# Reading a nanobody interface on a DUF177 protein

The target is a DUF177 domain-containing protein from Campylobacterota. Its binding site spans strands, helices and loops, and presents a mixture of charged, polar and hydrophobic side chains.

Target sequence: MEINKSFQGLELKAKSNKLKDGTFIIEGKLQGNVEVECIKCLKTFNREVNEDVKFKIVKPPYKGFDEEYDIIEMEKFDPTELLKSEVESIKNDYNICNECKTEEFNKEF

The binder is a nanobody, whose three variable loops, CDR1 to CDR3, sit on a conserved framework.

Starting sequence: QLQLVESGGGLVQAGGSMRLSCAASRNDGIYVTGWHRQAPGKQRELVAKIRGERTDYADSVKGRFTISRDNTKNTVYLQMNSLKVEDTAVYYCAATLYGEYVLYWGQGTQVTVSS

The two are predicted to dock like this:
């Protein structure tokens, strides 16, 4: 099954496979530009995203460990909720615009 | 240029606790993905990983170790409780640049658990 979803500038293009135990295996790409705020000056800027992703969607509670796939607990697999979660993670990340990166470097010397 | 700086290691008695920190010295879209360790004569193994709010742990440390992130400091922590002699290793944080596959490694911090 193919997934092609977008939310707030981020696109997930992936293939999904459902296993016998109800687990979904998701492999694909996150691509796009997400508008974020600089944590220092609060200016908005676009953060480019181009990342291959591997997710394993499991019903809670999850008891295993997987070195290759990122585990996502969902009662029902919802690609839209997955994509929204990824956008929120990027927005809540440590985002610093180019101007503030330069200022931090100069202050340390 | 890009540096990952692990800190917080040292000598601790079995049953004790220790917190490791991993900070990126420059923030050009780097994302810390987790903690690995390498014991003498063994291969490096993944111990804990983090993506957004989601965490996962190797069975050998589950329930004893906690990975967390402070998004205000670009810092990821590994809280290690109920330490065992078997946890003795060099601990490395791993990171990727957002939009790339390549893992980047710190220099490592030694954790030694004495009985």
């Amino acid at each position: 099954m193919e997934i092609n979803k977008s939310f707030q500038g981020l696109e997930l293009k992936a293939k999904s496979n459902k296993l016998k135990d109800g687990t979904f295996i998701i492999e694909g790409k996150l691509q796009g530009n997400v508008e974020v705020e600089c944590i220092k000056c609060l200016k908005t800027f676009n953060r480019e995203v181009n990342e291959d992703v591997k997710f394993k969607i499991v019903k809670p509670p999850y008891k295993g460990f997987d070195e290759e796939y990122d585990i996502i607990e969902m009662e029902k697999f919802d690609p839209t909720e997955l994509l929204k979660s990824e956008v929120e993670s990027i927005k809540n990340d440590y985002n610093i615009c180019n101007e503030c990166k330069t200022e931090e470097f100069n202050k340390e010397f | 240029q890009l540096q990952l700086v692990e800190s917080g290691g040292g000598l601790v008695q079995a049953g004790g606790s220790m917190r490791l920190s991993c900070a990126a010295s420059r923030n050009d879209g780097i994302y810390v993905t987790g903690w690995h360790r390498q014991a003498p004569g063994k291969q490096r193994e993944l111990v804990a990983k983090i993506r957004g709010e989601r965490t996962d742990y190797a069975d050998s440390v589950k329930g004893r170790f906690t990975i967390s992130r402070d998004n205000t400091k670009n810092t990821v922590y590994l809280q290690m409780n109920s330490l065992k002699v078997e946890d003795t290793a060099v601990y490395y944080c791993a990171a990727t640049l957002y939009g790339e596959y390549v893992l980047y490694w710190g220099q490592g911090t030694q954790v030694t658990v004495s009985s």

All structures here are computed, so every effect on binding is a prediction rather than a measurement. Residues are numbered sequentially along each chain, not by an antibody scheme. Each mutant is built from and compared with the working design, the best sequence up to that point.

## 1. Tyr31→Gly + Asp56→Ser

In the starting binder, Tyr31 of CDR1 grazes target Asp93. Asp56 of CDR2 rests against target Phe65 and hydrogen-bonds to the backbone of target Asp66.

With these mutations, interaction with the target is predicted to be strongly disfavored. No reliable bound arrangement emerges. Serine may be too short to reach the target backbone, and glycine may loosen CDR1, but their effects cannot be separated.

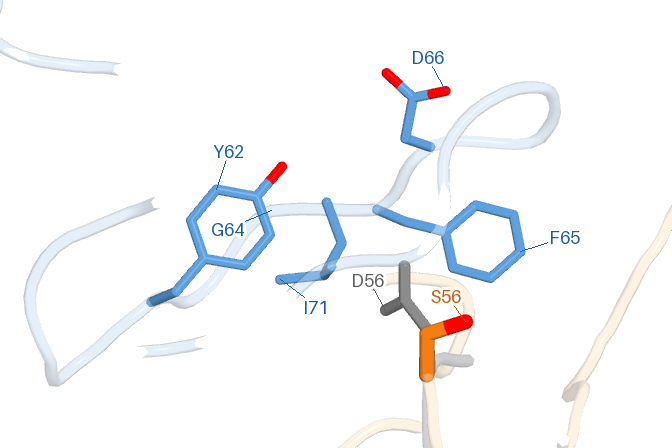
Asp56→Ser near target Tyr62, Phe65 and Asp66, with the old side chain in gray, the new one in orange and target residues in blue. Here and below, any dashes link polar atoms that lie close in one sampled model; the text goes by what most predictions agree on, which may be fewer bonds.

## 2. Val32→His

Binder Val32, in CDR1, has no consistent contact with the target. The computed verdict on replacing it with histidine is strongly favorable, and this mutant becomes the working design.

His32 hydrogen-bonds to target Glu51. Its neighbor Tyr31 now leans on and bonds to the same glutamate, and binder Asn27 gains a hydrogen bond to target Tyr94, although binder Lys49 loses its salt bridge to target Asp70. The benefit may come from CDR1 seating better as a whole.

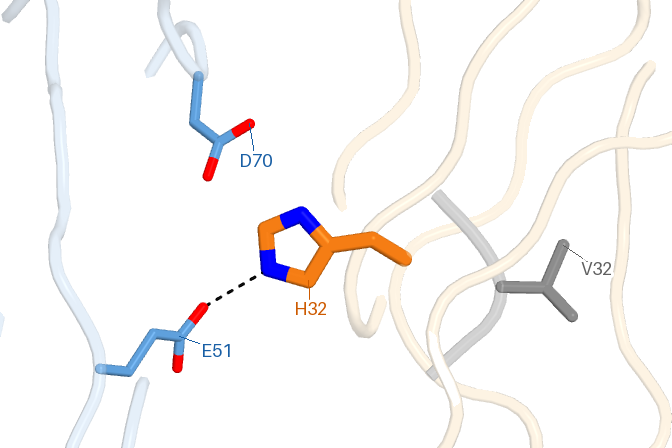
Val32→His beside target Glu51 and Asp70.

## 3. Arg51→Glu + Ala58→Met

In the binder's CDR2, Arg51 forms salt bridges with target Glu51, Asp70 and Glu86, while Ala58 lies against target Phe65. Introduced together, the mutations give a predicted affinity that is severely compromised.

The model cannot place this binder with confidence. A negative charge facing a cluster of carboxylates is a likely cause, though the bulkier methionine could contribute.

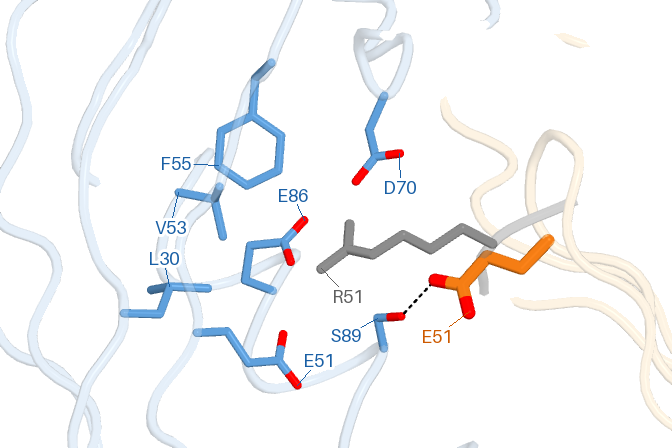
Binder Arg51→Glu among target Glu51, Phe55, Asp70 and Glu86.

## 4. Arg51→Glu + Arg54→Ser

Binder Arg51 shares that acidic cluster with Arg54, also in CDR2, which pairs with target Glu86, hydrogen-bonds to target Ser85 and touches target Ile72. With both replaced, the binder is expected to hold the target far less avidly.

No dependable complex results. The mutations remove two positive charges and add a negative one, plausibly turning attraction into repulsion.

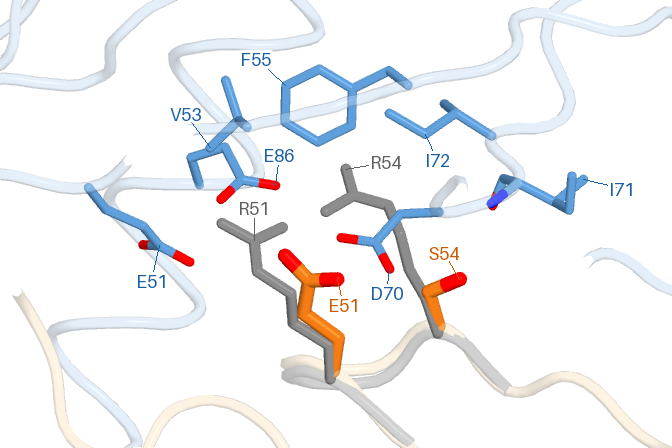
Arg51→Glu + Arg54→Ser laid onto the working design's pose, near target Glu51, Asp70, Ile72 and Glu86.

## 5. Arg54→Lys

Here binder Arg54 changes alone, at its seat against target Ile72, Ser85 and Glu86. With lysine there, the modeled interaction is strongly disfavored.

Lys54 keeps the Ile72 and Ser85 contacts but loses the Glu86 salt bridge. Binder Asn27, Tyr31 and His32 also lose their earlier hydrogen bonds; His32 switches to target Asp70, and CDR3 picks up target Glu51. Positive charge alone is apparently insufficient, perhaps because arginine's broad guanidinium group can reach the serine and glutamate together.

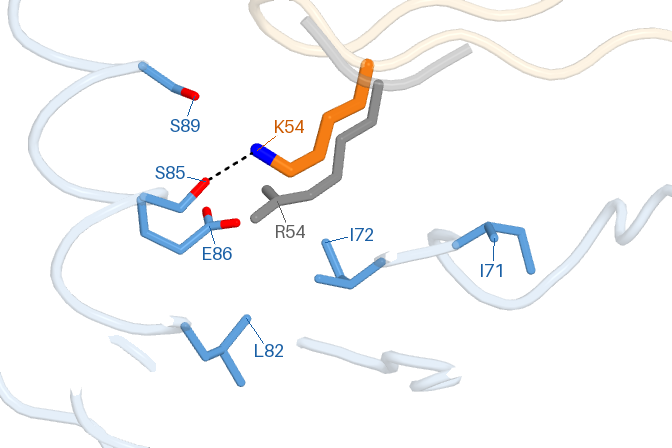
Arg54→Lys beside target Ile72, Ser85 and Glu86.

## 6. Lys49→Arg + Asp56→Ser

These CDR2 residues hold the same target loop. Binder Lys49 hydrogen-bonds to its backbone at Asp66 and Tyr69, while binder Asp56 engages its Tyr62, Phe65 and Asp66. The computed call on the pair is strongly unfavorable.

The binder's placement becomes uncertain. Backbone hydrogen bonds demand precise distances, which either a longer residue at 49 or a shorter one at 56 could upset.

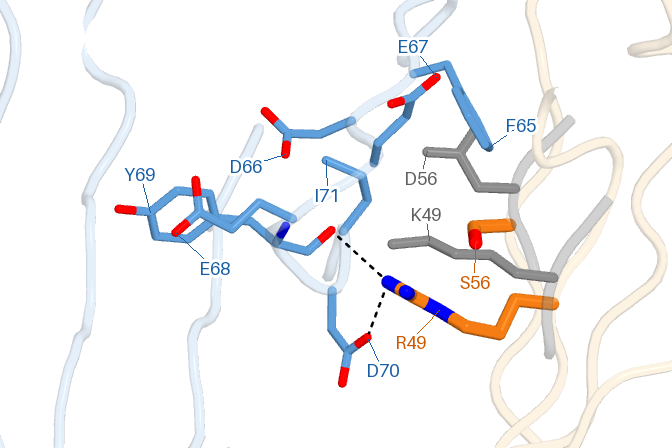
Lys49→Arg + Asp56→Ser along the target stretch from Phe65 to Ile71.

## 7. Glu53→Ile

Binder Glu53, in CDR2, makes only glancing contact with target Ser89. Isoleucine at this position gives a sharply reduced predicted affinity.

The model finds no convincing way to seat the mutant, and the old contacts do not explain why. An effect of the branched side chain on the shape of CDR2 is one possibility.

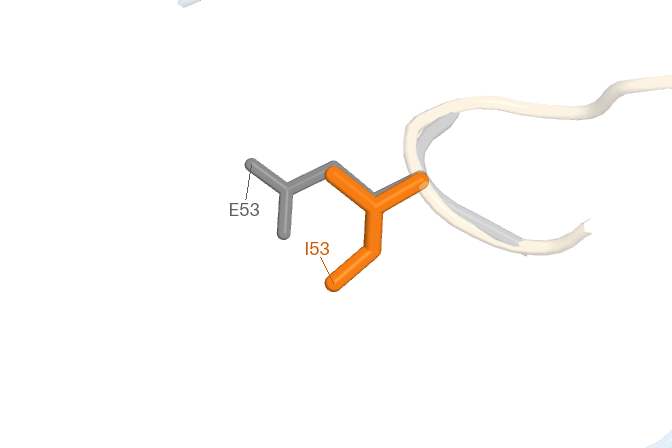
Glu53→Ile laid onto the working design's pose, with no target residue close enough to draw.

## 8. Asn27→Val

Binder Asn27, in CDR1, hydrogen-bonds to target Tyr94 and sits against target Ile96. With valine, the binder is predicted to bind less avidly.

Val27 only skims target Tyr94, Ile96 and Lys101, and the bond between binder His32 and target Glu51 disappears too. Valine's side chain cannot hydrogen-bond, which probably leaves CDR1 less well anchored.

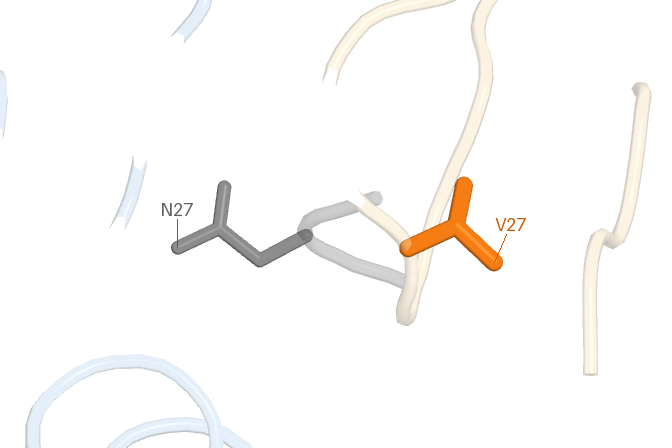
Asn27→Val with the old binder laid onto the new pose and no target residue near enough to show.

## 9. Tyr31→Thr + Arg51→Leu

Binder Tyr31 touches and hydrogen-bonds to target Glu51, part of the acidic cluster that binder Arg51 engages. Under this double mutation, binding is predicted to be heavily disfavored.

There is no trustworthy complex to inspect. Leucine cannot form salt bridges and threonine lacks tyrosine's reach, so both may weaken the hold on this patch.

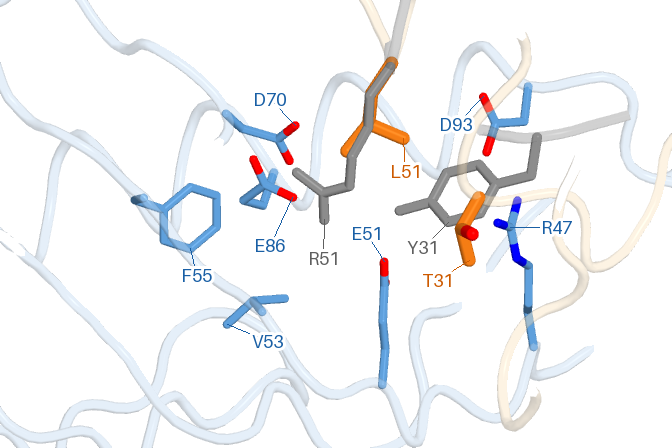
Tyr31→Thr + Arg51→Leu laid onto the working design's pose, near target Glu51, Asp70, Glu86 and Asp93.

## 10. Arg51→Phe + Asp56→Asn

Binder Arg51 pairs with the target's acids, while binder Asp56 hydrogen-bonds to target Tyr62 and the backbone of target Asp66. Evaluated for its effect on binding, this mutant receives a very unfavorable prediction.

Its bound position is unresolved. Phenylalanine supplies bulk without charge, and asparagine trades an accepting oxygen for a donating amide group. Either could be responsible.

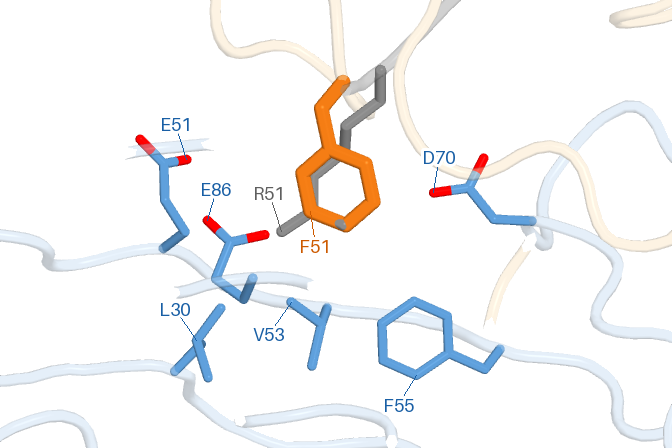
Arg51→Phe among target Glu51, Phe55, Asp70 and Glu86.

## 11. His32→Tyr + Tyr101→Lys

Binder His32 hydrogen-bonds to target Glu51, and Tyr101 of CDR3 lies against target Asn50 and Glu51. Together, the mutations improve the predicted affinity, and both are carried forward in the new working design.

Binder Lys101 forms a salt bridge with target Asp52, despite the like charge of target Lys29 nearby. Tyr32 has no lasting target contact. Target Glu51 loses its hydrogen bond to binder Tyr31 and its salt bridge to binder Arg51, but bonds to the backbone of binder Gly99. Binder Tyr98 also settles against target Ile90, and binder Arg54 against target Asp70.

A better seated CDR3 may outweigh the losses, though neither mutation can take the credit alone.

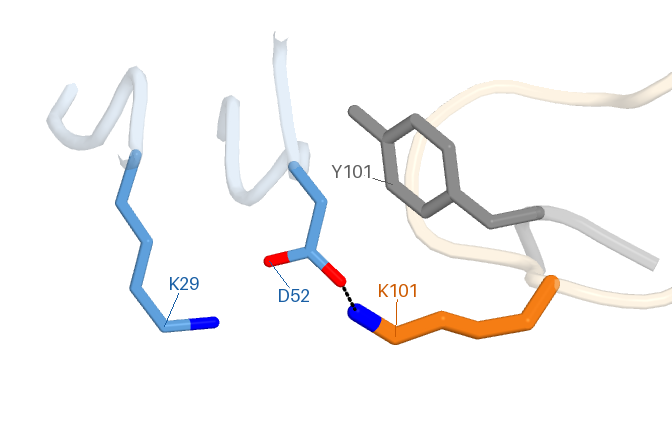
Tyr101→Lys near target Lys29 and Asp52, with the old binder laid onto the new pose.

## 12. Gly29→Ala + Tyr57→Lys

Gly29 of CDR1 brushes target Arg47 and Tyr94, and Tyr57 of CDR2 is similarly peripheral to target Gly64 and Phe65. With these mutations, the binder is expected to bind about as before, and the working design stays unchanged.

Both new residues keep the same faint contacts, suggesting that these positions contribute little directly.

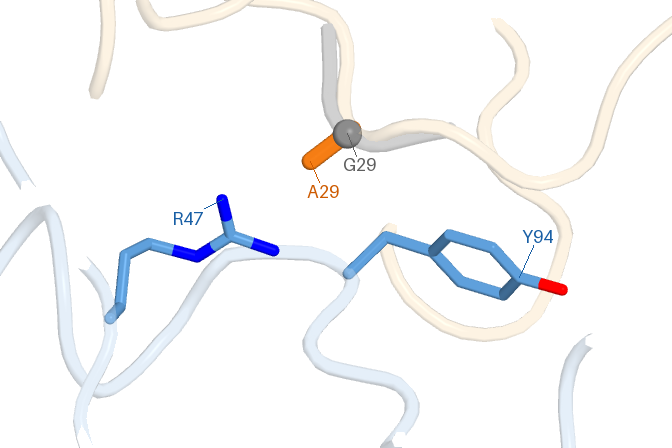
Gly29→Ala beside target Arg47 and Tyr94.

## 13. Arg51→Leu

In the current working design, binder Arg51 forms salt bridges with target Asp70 and Glu86. With leucine as the only change, the predicted interaction is strongly disfavored.

No well-defined complex forms in the model. This mutant isolates position 51, and suggests that a hydrophobic side chain cannot stand in for a long, positive one between these carboxylates.

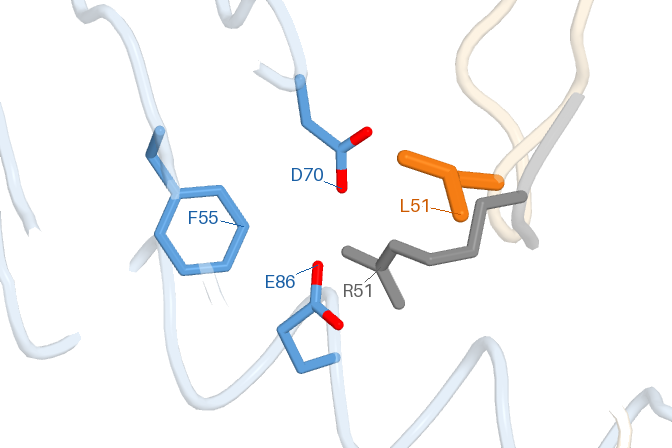
Arg51→Leu laid onto the working design's pose, near target Phe55, Asp70 and Glu86.

## 14. Arg26→Gln + Gly99→Glu

Arg26 of CDR1 only just reaches target Glu104, while Gly99 of CDR3 hydrogen-bonds through its backbone to target Glu51. The computed assessment of this pair is strongly unfavorable.

The binder cannot be positioned reliably. Glutamate at 99 could repel target Glu51 or disturb a backbone shape that glycine allows, although a role for Arg26 cannot be excluded.

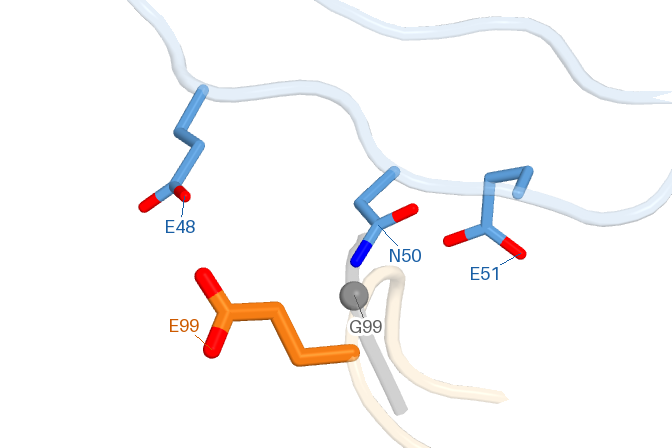
Gly99→Glu near target Glu48, Asn50 and Glu51.

## 15. Asp56→Met

Binder Asp56 nestles against target Tyr62 and Phe65, hydrogen-bonding to that tyrosine and to the backbone of target Asp66. Methionine here gives a greatly compromised modeled affinity.

Met56 still touches both rings and adds target Ile71, but the hydrogen bonds are gone, and a few packing contacts shift elsewhere. Extra hydrophobic contact seems a poor exchange for polar anchoring to this loop.

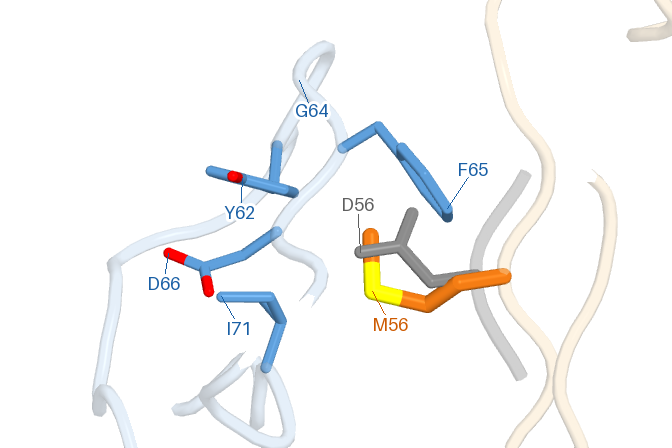
Asp56→Met among target Tyr62, Phe65, Asp66 and Ile71.

## 16. Asp28→Trp + Arg51→Asn

Asp28 of CDR1 forms a salt bridge with the target's Lys101, and binder Arg51 pairs with target Asp70 and Glu86. With both mutated, the binder is predicted to bind far less avidly.

The model offers no credible bound arrangement. Both replacements remove a charge partner. Losing Arg51 may be enough to explain the result, so the cost of changing Asp28 remains unknown.

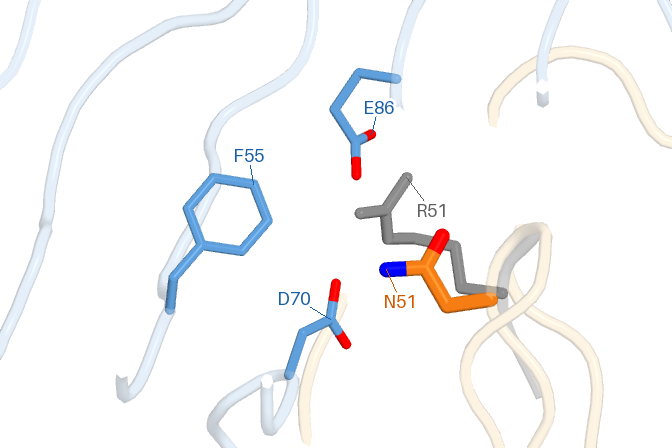
Arg51→Asn laid onto the working design's pose, near target Phe55, Asp70 and Glu86.

## 17. Gly52→Arg

Binder Gly52, in CDR2, lightly contacts target Ser89 and Asp93. With arginine there, interaction with the target is predicted to be disfavored.

Arg52 forms salt bridges with target Glu51 and Glu86 and lies against target Ser89 and Ile90, while binder Arg51 regains target Glu51. However, the new charge sits near target Arg47, binder Tyr98 loses target Ile90, and binder Gly99 loses its backbone bond. The arginine appears to compete with CDR3 for the same surface.

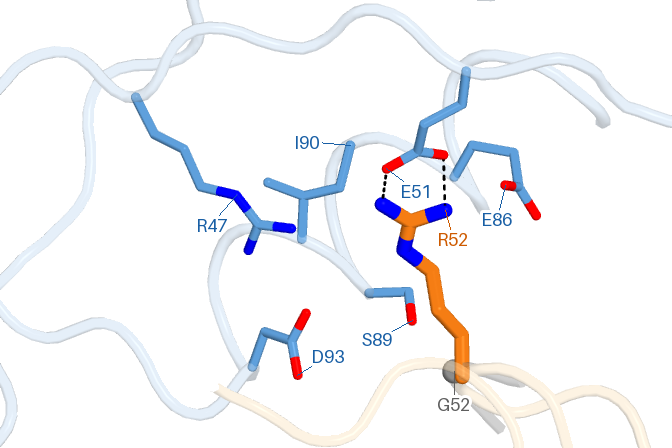
Gly52→Arg among target Arg47, Glu51, Glu86, Ser89 and Ile90.

## What this target wants from a binder

The best design overall is mutant 11. It differs from the start by Val32→Tyr + Tyr101→Lys, is predicted to bind far better, and has a confidently modeled interface.

Final sequence: QLQLVESGGGLVQAGGSMRLSCAASRNDGIYYTGWHRQAPGKQRELVAKIRGERTDYADSVKGRFTISRDNTKNTVYLQMNSLKVEDTAVYYCAATLYGEKVLYWGQGTQVTVSS

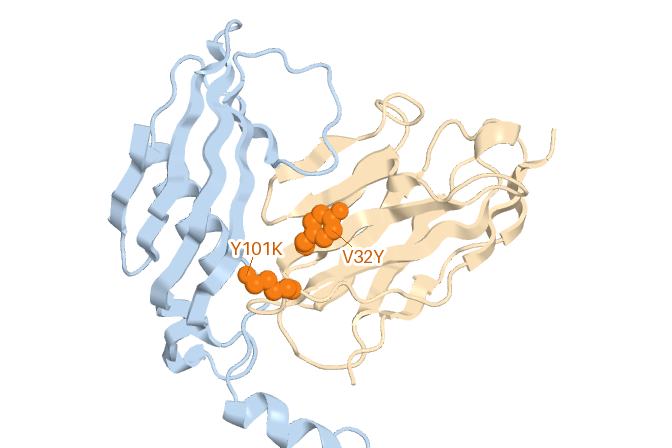
The whole final complex, with the target in pale blue, the binder in pale orange and side chains that differ from the start as orange spheres.

The predictions favor an interface built around CDR2. They call for arginine at binder positions 51 and 54, facing target Asp70 and Glu86, and aspartate at 56 to bond with target Tyr62 and the Asp66 backbone. A single replacement at each is very costly, even lysine at 54. Binder Glu53 also appears worth keeping despite its sparse contacts. Binder Leu46, Lys49, Ala58 and Lys62 help hold the loop around target Phe65, though none is tested alone.

In CDR1, the models favor a hydrogen-bonding Asn27 beside target Tyr94, and retain Asp28 opposite target Lys101. Both improved designs carry a ring at binder position 32, although it need not touch the target. In CDR3, the preferred arrangement has Tyr98 against target Ile90, the Gly99 backbone bonded to target Glu51, and Lys101 paired with target Asp52.

The predictions argue against neutral or acidic residues in place of the CDR2 arginines, hydrophobic replacements for hydrogen-bonding side chains, and a bulky positive residue at 52. Even on this acidic surface, a new salt bridge may not repay the contacts it displaces.